# Fitting a minibinder to OsmC, substitution by substitution

An arginine projects from a helix of the osmotically inducible protein OsmC from Bacteroidota, offering a binder both a charged tip for polar bonds and a hydrocarbon stem for packing. Around it lie other basic residues and a patch of nonpolar side chains.

Target sequence: MSHIVTTSYNLGMSFTSHIDSHTLQMESSVPGNDSPGAPSPKKLMLASLTGCTGVDIVSILEKMKVSFSDFTITAIADLSASHPQIYNRVKLEYRIKIDEAERPRMERAMKLSEEKYCGVMAMFKAFATIETHLEIVPQ

Starting minibinder, 85 residues: MSAAERARKERALDAIGNLAVMYLMEPIPDAAIQAKYIRLARAAMEKYGQSRDDTDRVLAIMRRWIRGELDYQQVERRARDVVMN

Modelled complex:
Amino acid sequence: MSHIVTTSYNLGMSFTSHIDSHTLQMESSVPGNDSPGAPSPKKLMLASLTGCTGVDIVSILEKMKVSFSDFTITAIADLSASHPQIYNRVKLEYRIKIDEAERPRMERAMKLSEEKYCGVMAMFKAFATIETHLEIVPQ
Amino acid sequence: MSAAERARKERALDAIGNLAVMYLMEPIPDAAIQAKYIRLARAAMEKYGQSRDDTDRVLAIMRRWIRGELDYQQVERRARDVVMN
Repeated sequence: MSHIVTTSYNLGMSFTSHIDSHTLQMESSVPGNDSPGAPSPKKLMLASLTGCTGVDIVSILEKMKVSFSDFTITAIADLSASHPQIYNRVKLEYRIKIDEAERPRMERAMKLSEEKYCGVMAMFKAFATIETHLEIVPQ
Repeated sequence: MSAAERARKERALDAIGNLAVMYLMEPIPDAAIQAKYIRLARAAMEKYGQSRDDTDRVLAIMRRWIRGELDYQQVERRARDVVMN
């Protein structure tokens, strides 16, 4: 079974992607306009990465019956110097409000997502170095 | 116990903890999948040099886990009690 995404040109540097019953807007910046009305196509790879590992971690923590709140994942990515510019280094910063005693279970969830379950992570590791950091916010 | 022996015991416990979570992530854990996780747990204990007696005791914990008789924290604690004692 194949996944299908159709991306339609609007105008300027604006596109709409159709994914199942959903739509996603994207727009590239141009000289003289650094505030496009939608995220750039390449940065959506970072949204996919953080979303994919985020879903894994939530699923694992829920199955482990670990209570949490205020969960965020921030990707900070560097571009290669030459064209085509790719993300060659990505730092993932996980921030979560959990009991400090749950740190080992959070770390296990992160490790299993990174090494086993997150397909987007596996694809990124083919072209980028991934670093991960965890900040626990006390409950 | 030696630092090397403690490190092997910690690696064995880490592997068991991972397998317990991975089992929870199985969408349809039929009998073949359940048997697979018991084989993986045995292999992990053997890989890190744990005794046959400790291995059998950890497998008993994993079987209770598979039957839904233990929560995850109980698996962690009980496996550690076997391996570190």

In the starting model, this arginine, the target's Arg108, formed polar bonds with Asp14 and Asn18 on binder helix 1 and Tyr72 on binder helix 4. Further along helix 1, Val21, Met22, Leu24 and Met25 covered the region around the target's Ile60, Lys63, Met64 and Leu112. The binder's Gln73 and Glu76 met the target's Arg105.

A script chose the binder substitutions, making each candidate from the best design so far. All structures and outcomes were computed rather than measured, with each change judged by its predicted interface.

## 1. D14L and V21K

The first candidate combined D14L and V21K on helix 1 and came out far behind in the prediction. Asp14 had formed salt bridges with the target's Arg108 and Lys111, while Val21 had nestled among Ile60, Met64, Arg108 and Leu112. The candidate could not be placed reliably. Removing an acid from a basic patch and putting a charge into a nonpolar one could each have been costly.

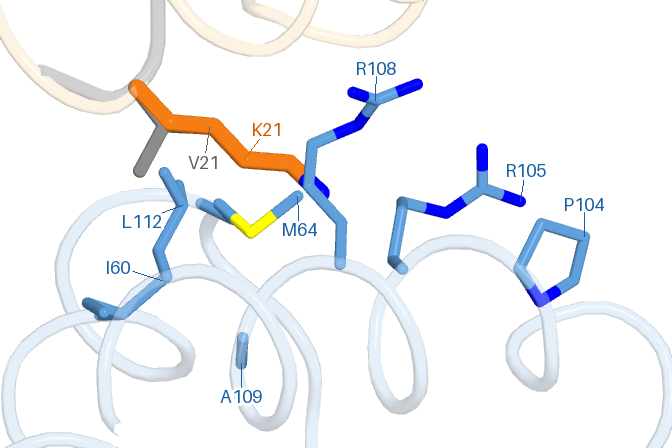
V21K overlaid on the earlier pose, with the old side chain gray, the new one orange, and target residues including Ile60, Met64, Arg108 and Leu112 blue. Throughout, dashed lines are the polar contacts of just the one model drawn; some don't hold up in repeat predictions, and the text doesn't count them.

## 2. M25Y

M25Y, also on helix 1, was predicted to be strongly deleterious. Tyrosine lay against the target's Ile60, Lys63 and Tyr117, just as methionine had, so the contacts alone did not explain the loss. A rigid ring may have fitted less well than a flexible chain.

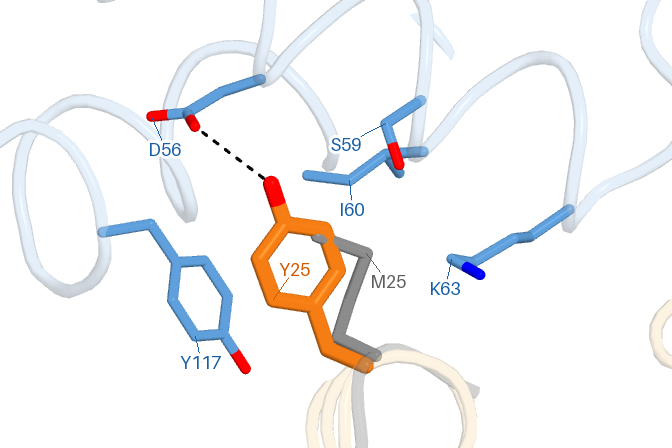
M25Y beside the target's Ser59, Ile60, Lys63 and Tyr117.

## 3. D14S and E76M

Pairing D14S with E76M left the candidate far behind the starting design. Both substitutions removed acids: Asp14 had paired with the target's Arg108 and Lys111, and Glu76, on helix 4, with Arg105. No dependable arrangement of the complex emerged. Lost charge complementarity was a likely cause, though the share of each substitution was unknown.

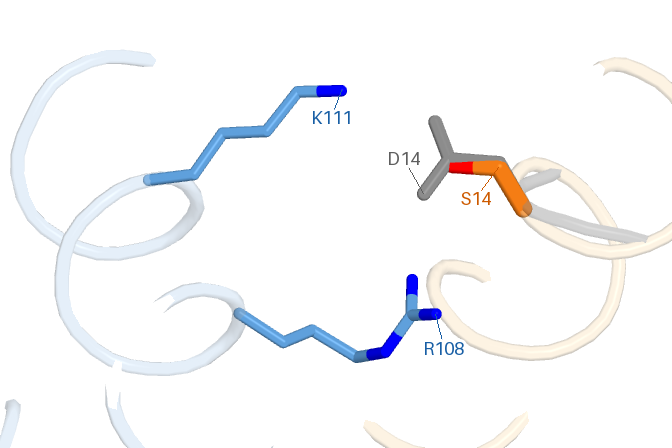
D14S superimposed on the earlier pose, with the target's Arg108 and Lys111.

## 4. N18Q

The helix 1 substitution N18Q came out behind in the prediction. Asn18 had hydrogen-bonded to the target's Arg108 and rested on Leu112, whereas glutamine kept only the Leu112 contact. Its extra methylene probably carried the amide out of bonding position.

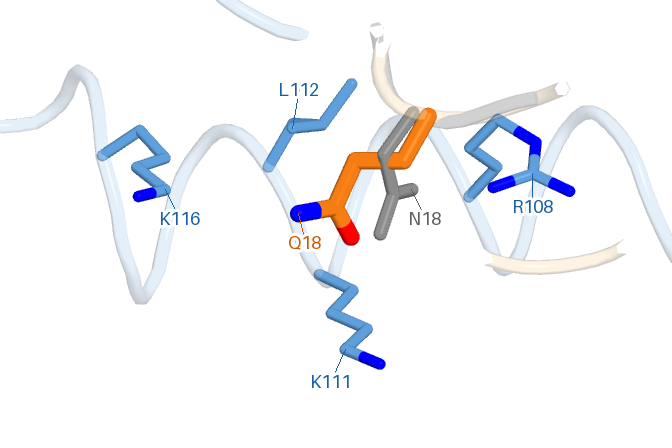
N18Q with the target's Arg108, Lys111, Leu112 and Lys116.

## 5. L24H and Y72K

Together, L24H and Y72K were predicted to be highly deleterious. On helix 1, Leu24 had leaned against the target's Lys63. On helix 4, Tyr72 had lain across Met64 and Arg105 and hydrogen-bonded to Arg108. The new contacts were uncertain, but trading that ring for a positive charge near arginines plausibly contributed.

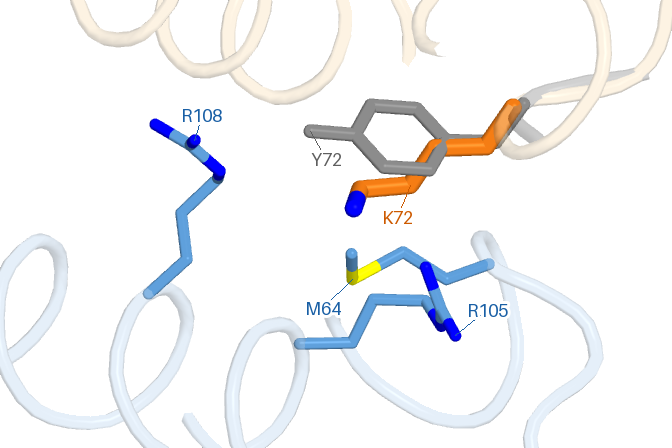
Y72K laid onto the earlier pose, with the target's Met64, Arg105 and Arg108.

## 6. V21L and Y72Q

A candidate carrying V21L and Y72Q fell far behind. The original valine and tyrosine had both touched the target's Met64 and Arg108, and without them the model found no trustworthy placement. Leucine branches differently from valine and glutamine lacks an aromatic face, so either could have disturbed this shared packing.

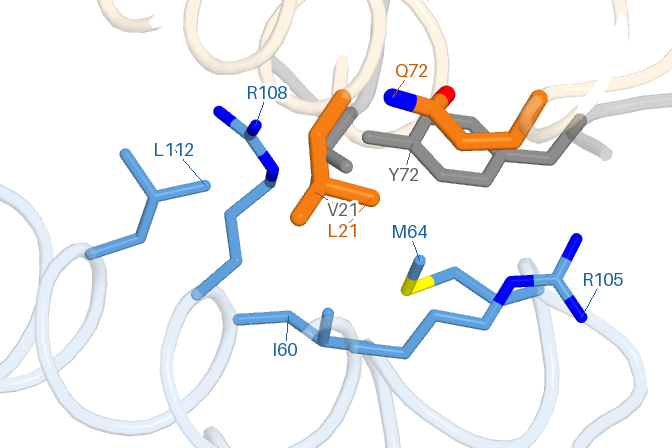
V21L and Y72Q with the target's Ile60, Met64, Arg105, Arg108 and Leu112.

## 7. M25R

The prediction put M25R far behind the starting design. Methionine's contacts with the target's Ile60, Lys63 and Tyr117 gave way to a poorly defined complex. Arginine is also long and flexible, but its charge was probably unwelcome against an isoleucine and next to a lysine.

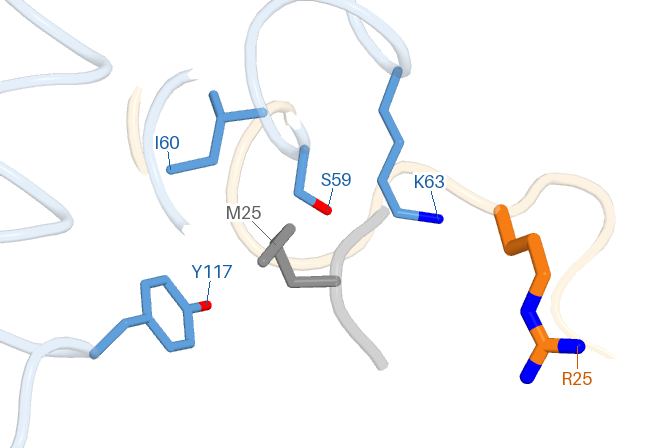
M25R overlaid on the earlier pose, with the target's Ser59, Ile60, Lys63 and Tyr117.

## 8. N18G

Removing a side chain through N18G was predicted to be deleterious. Glycine only grazed the target's Arg108 and Leu112, giving up asparagine's hydrogen bond and packing. As with glutamine, the missing bond may have mattered, and glycine also tends to destabilize helices.

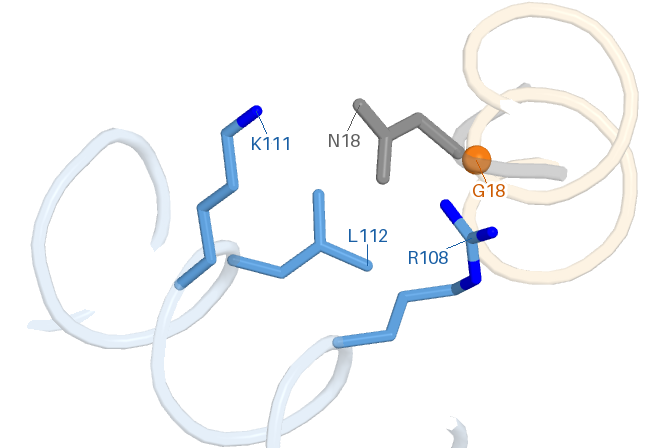
N18G near the target's Arg108, Lys111 and Leu112.

## 9. Y72W

With Y72W, the candidate came out behind. Tryptophan still rested on the target's Met64 and Arg105 but lost tyrosine's hydrogen bond to Arg108. Elsewhere, the binder's Met25 gained contact with the target's Ser59. The result suggested that tyrosine's hydroxyl, or its smaller ring, mattered at this position.

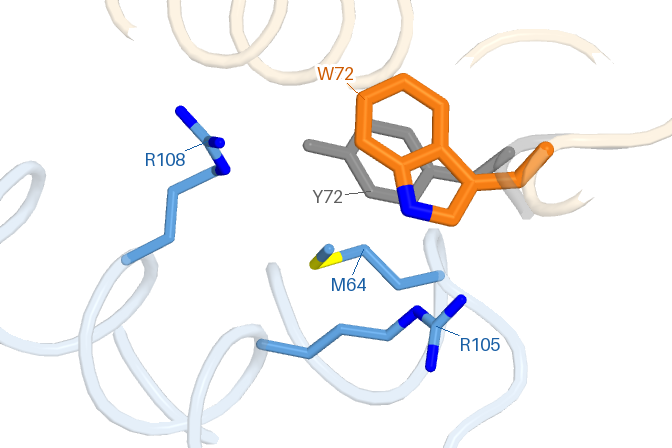
Y72W with the target's Met64, Arg105 and Arg108.

## 10. M22S

M22S, on helix 1, was deleterious in the prediction. Methionine had stretched over the target's Leu112 and Lys116, while serine instead hydrogen-bonded to Lys116 and Tyr117. Surface hydrogen bonds compete with water, and these apparently did not repay the lost nonpolar contact.

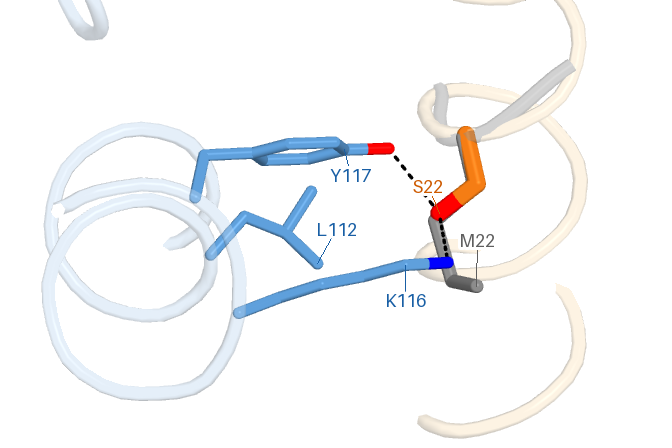
M22S beside the target's Leu112, Lys116 and Tyr117.

## 11. N18D

The helix 1 substitution N18D came out ahead in the prediction, giving a new best design so far. Aspartate kept the contact with the target's Leu112 and replaced the hydrogen bond to Arg108 with salt bridges to Arg108 and Lys111. Unlike glutamine or glycine, it preserved asparagine's reach while adding a complementary charge, which probably explained the gain.

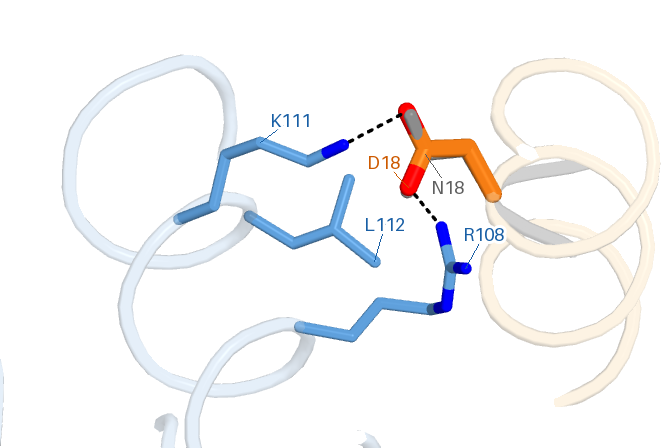
N18D with the target's Arg108, Lys111 and Leu112.

## 12. M25D

Added to the N18D design, M25D was predicted to be strongly deleterious. Methionine had covered the target's Ile60, Lys63 and Tyr117, and with aspartate the binder had no convincing placement. Even near a lysine, an acid did not suit this spot. Taken with tyrosine and arginine, it pointed to a need for a pliable, nonpolar side chain.

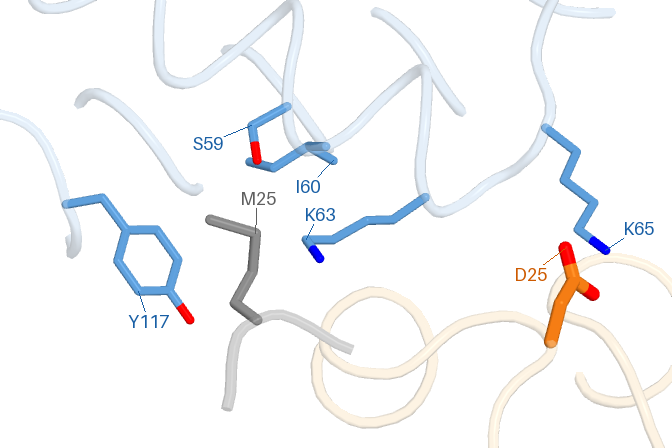
M25D superimposed on the earlier pose, with target residues including Ile60, Lys63 and Tyr117.

## 13. D14Q and M22I

The combination of D14Q and M22I finished far behind the best design so far. Gln14 kept a backbone hydrogen bond with the target's Arg108 but lost the salt bridges to Arg108 and Lys111. Ile22 touched Leu112 and Lys116 as methionine had, and the binder's Val21 lost contact with Arg108. The missing charge was the more obvious suspect, although neither substitution was tested alone.

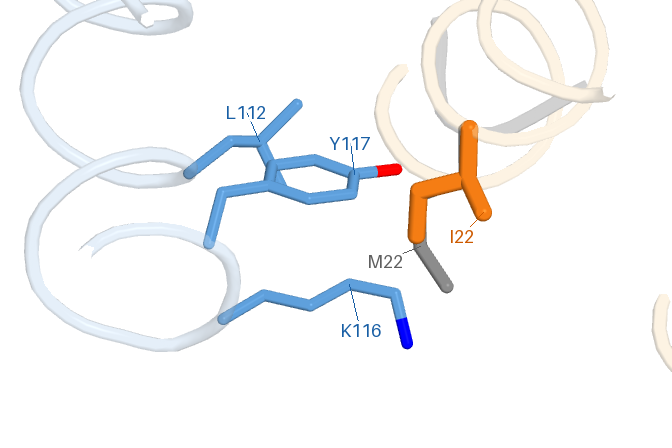
M22I with the target's Leu112, Lys116 and Tyr117.

## 14. G17L and I28R

G17L and I28R were jointly predicted to be beneficial, and both were carried forward with N18D. On helix 1, Gly17 had hardly reached the target's Arg108, whereas leucine settled against it. Binder position 28, in a loop, made no lasting target contact before or after. The binder's Leu24 also gained contact with the target's Met64. Added packing and leucine's preference for helices could explain the gain, but a contribution from Arg28 could not be excluded.

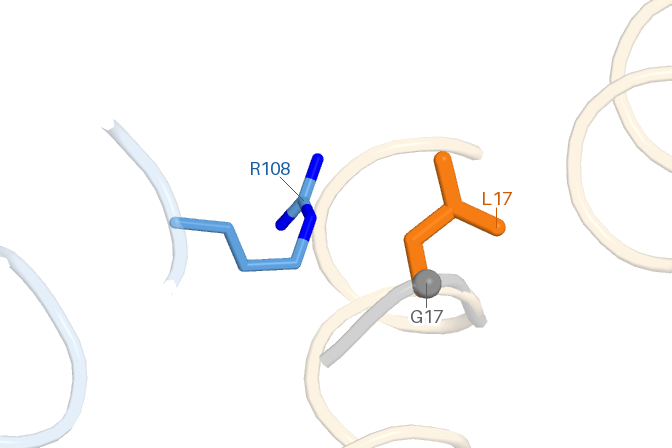
G17L beside the target's Arg108.

## 15. V21I

V21I came out behind the best design so far. Isoleucine met the same target residues as valine, namely Ile60, Met64, Arg108 and Leu112, but the binder's Leu24 lost its contact with Met64. In a snug site, the added carbon may have nudged the helix away.

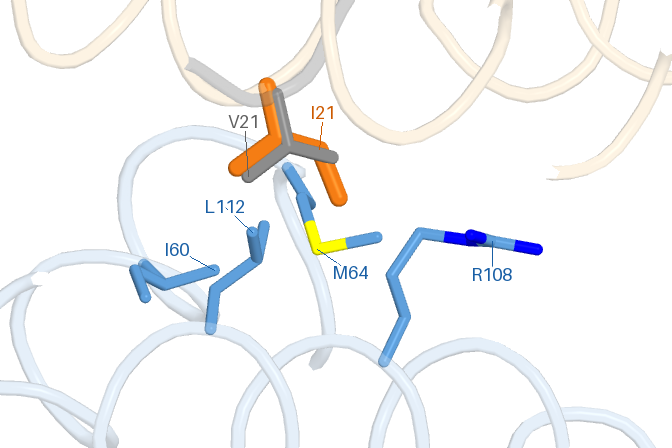
V21I among the target's Ile60, Met64, Arg108 and Leu112.

## 16. W65L

On helix 3, W65L was predicted to be beneficial and was kept. Neither tryptophan nor leucine touched the target consistently, yet the interface shifted. The binder's loop residue Asp71 gained packing and a salt bridge with the target's Lys65, and the binder's Gln73 hydrogen-bonded to that lysine's backbone. Meanwhile, binder residues Val21, Leu24 and Met25 lost contact with the target's Arg108, Met64 and Lys63, respectively. The effect was presumably indirect, perhaps because a smaller side chain let the loop and helix 4 settle differently.

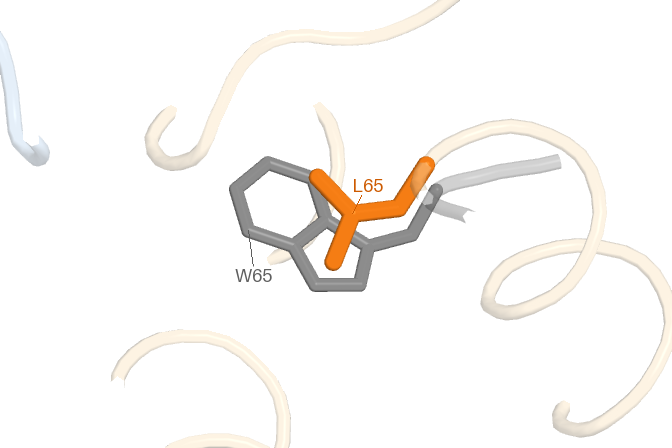
W65L, with no target residue near enough to be drawn.

## The resulting design

The best design overall carried G17L, N18D, I28R and W65L. It came out far ahead of the starting design in the prediction, with a confidently modelled interface.

Final sequence: MSAAERARKERALDAILDLAVMYLMEPRPDAAIQAKYIRLARAAMEKYGQSRDDTDRVLAIMRRLIRGELDYQQVERRARDVVMN

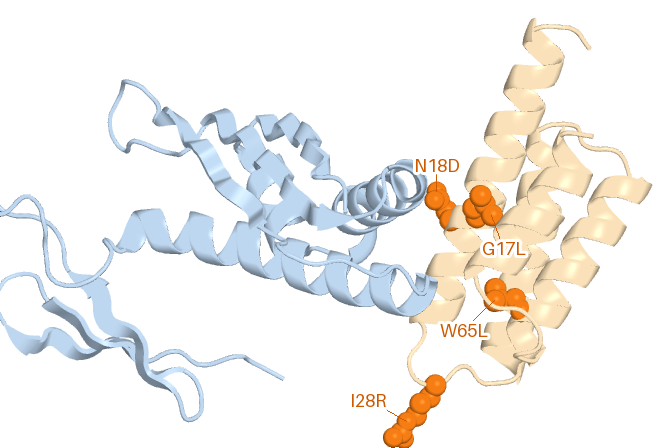
The whole final complex, with the target pale blue, the binder pale orange, and side chains that differ from the start as orange spheres.

## What this target wants from a binder

The predictions favored short acidic side chains at binder positions 14 and 18, facing the target's Arg108 and Lys111. The evidence was cleanest for Asp18, since Asp14 was only replaced alongside other residues. The binder's Glu76 and Asp71 extended this charge pairing to the target's Arg105 and Lys65.

Over the target's Ile60, Met64 and Leu112, they favored closely fitted nonpolar residues: valine at binder position 21 and methionines at 22 and 25. Tyrosine was preferred at 72, where it combined packing with a hydrogen bond to the target's Arg108. Leucine at 17, introduced together with Arg28, added packing on that same target arginine, and leucine at 65 helped from outside the interface.

The changes to avoid, on these predictions, were removing the interface acids, placing a charge or an aromatic ring at 25, enlarging 21 or 72, exchanging the packing at 22 for a small polar group, and giving up the polar bond at 18.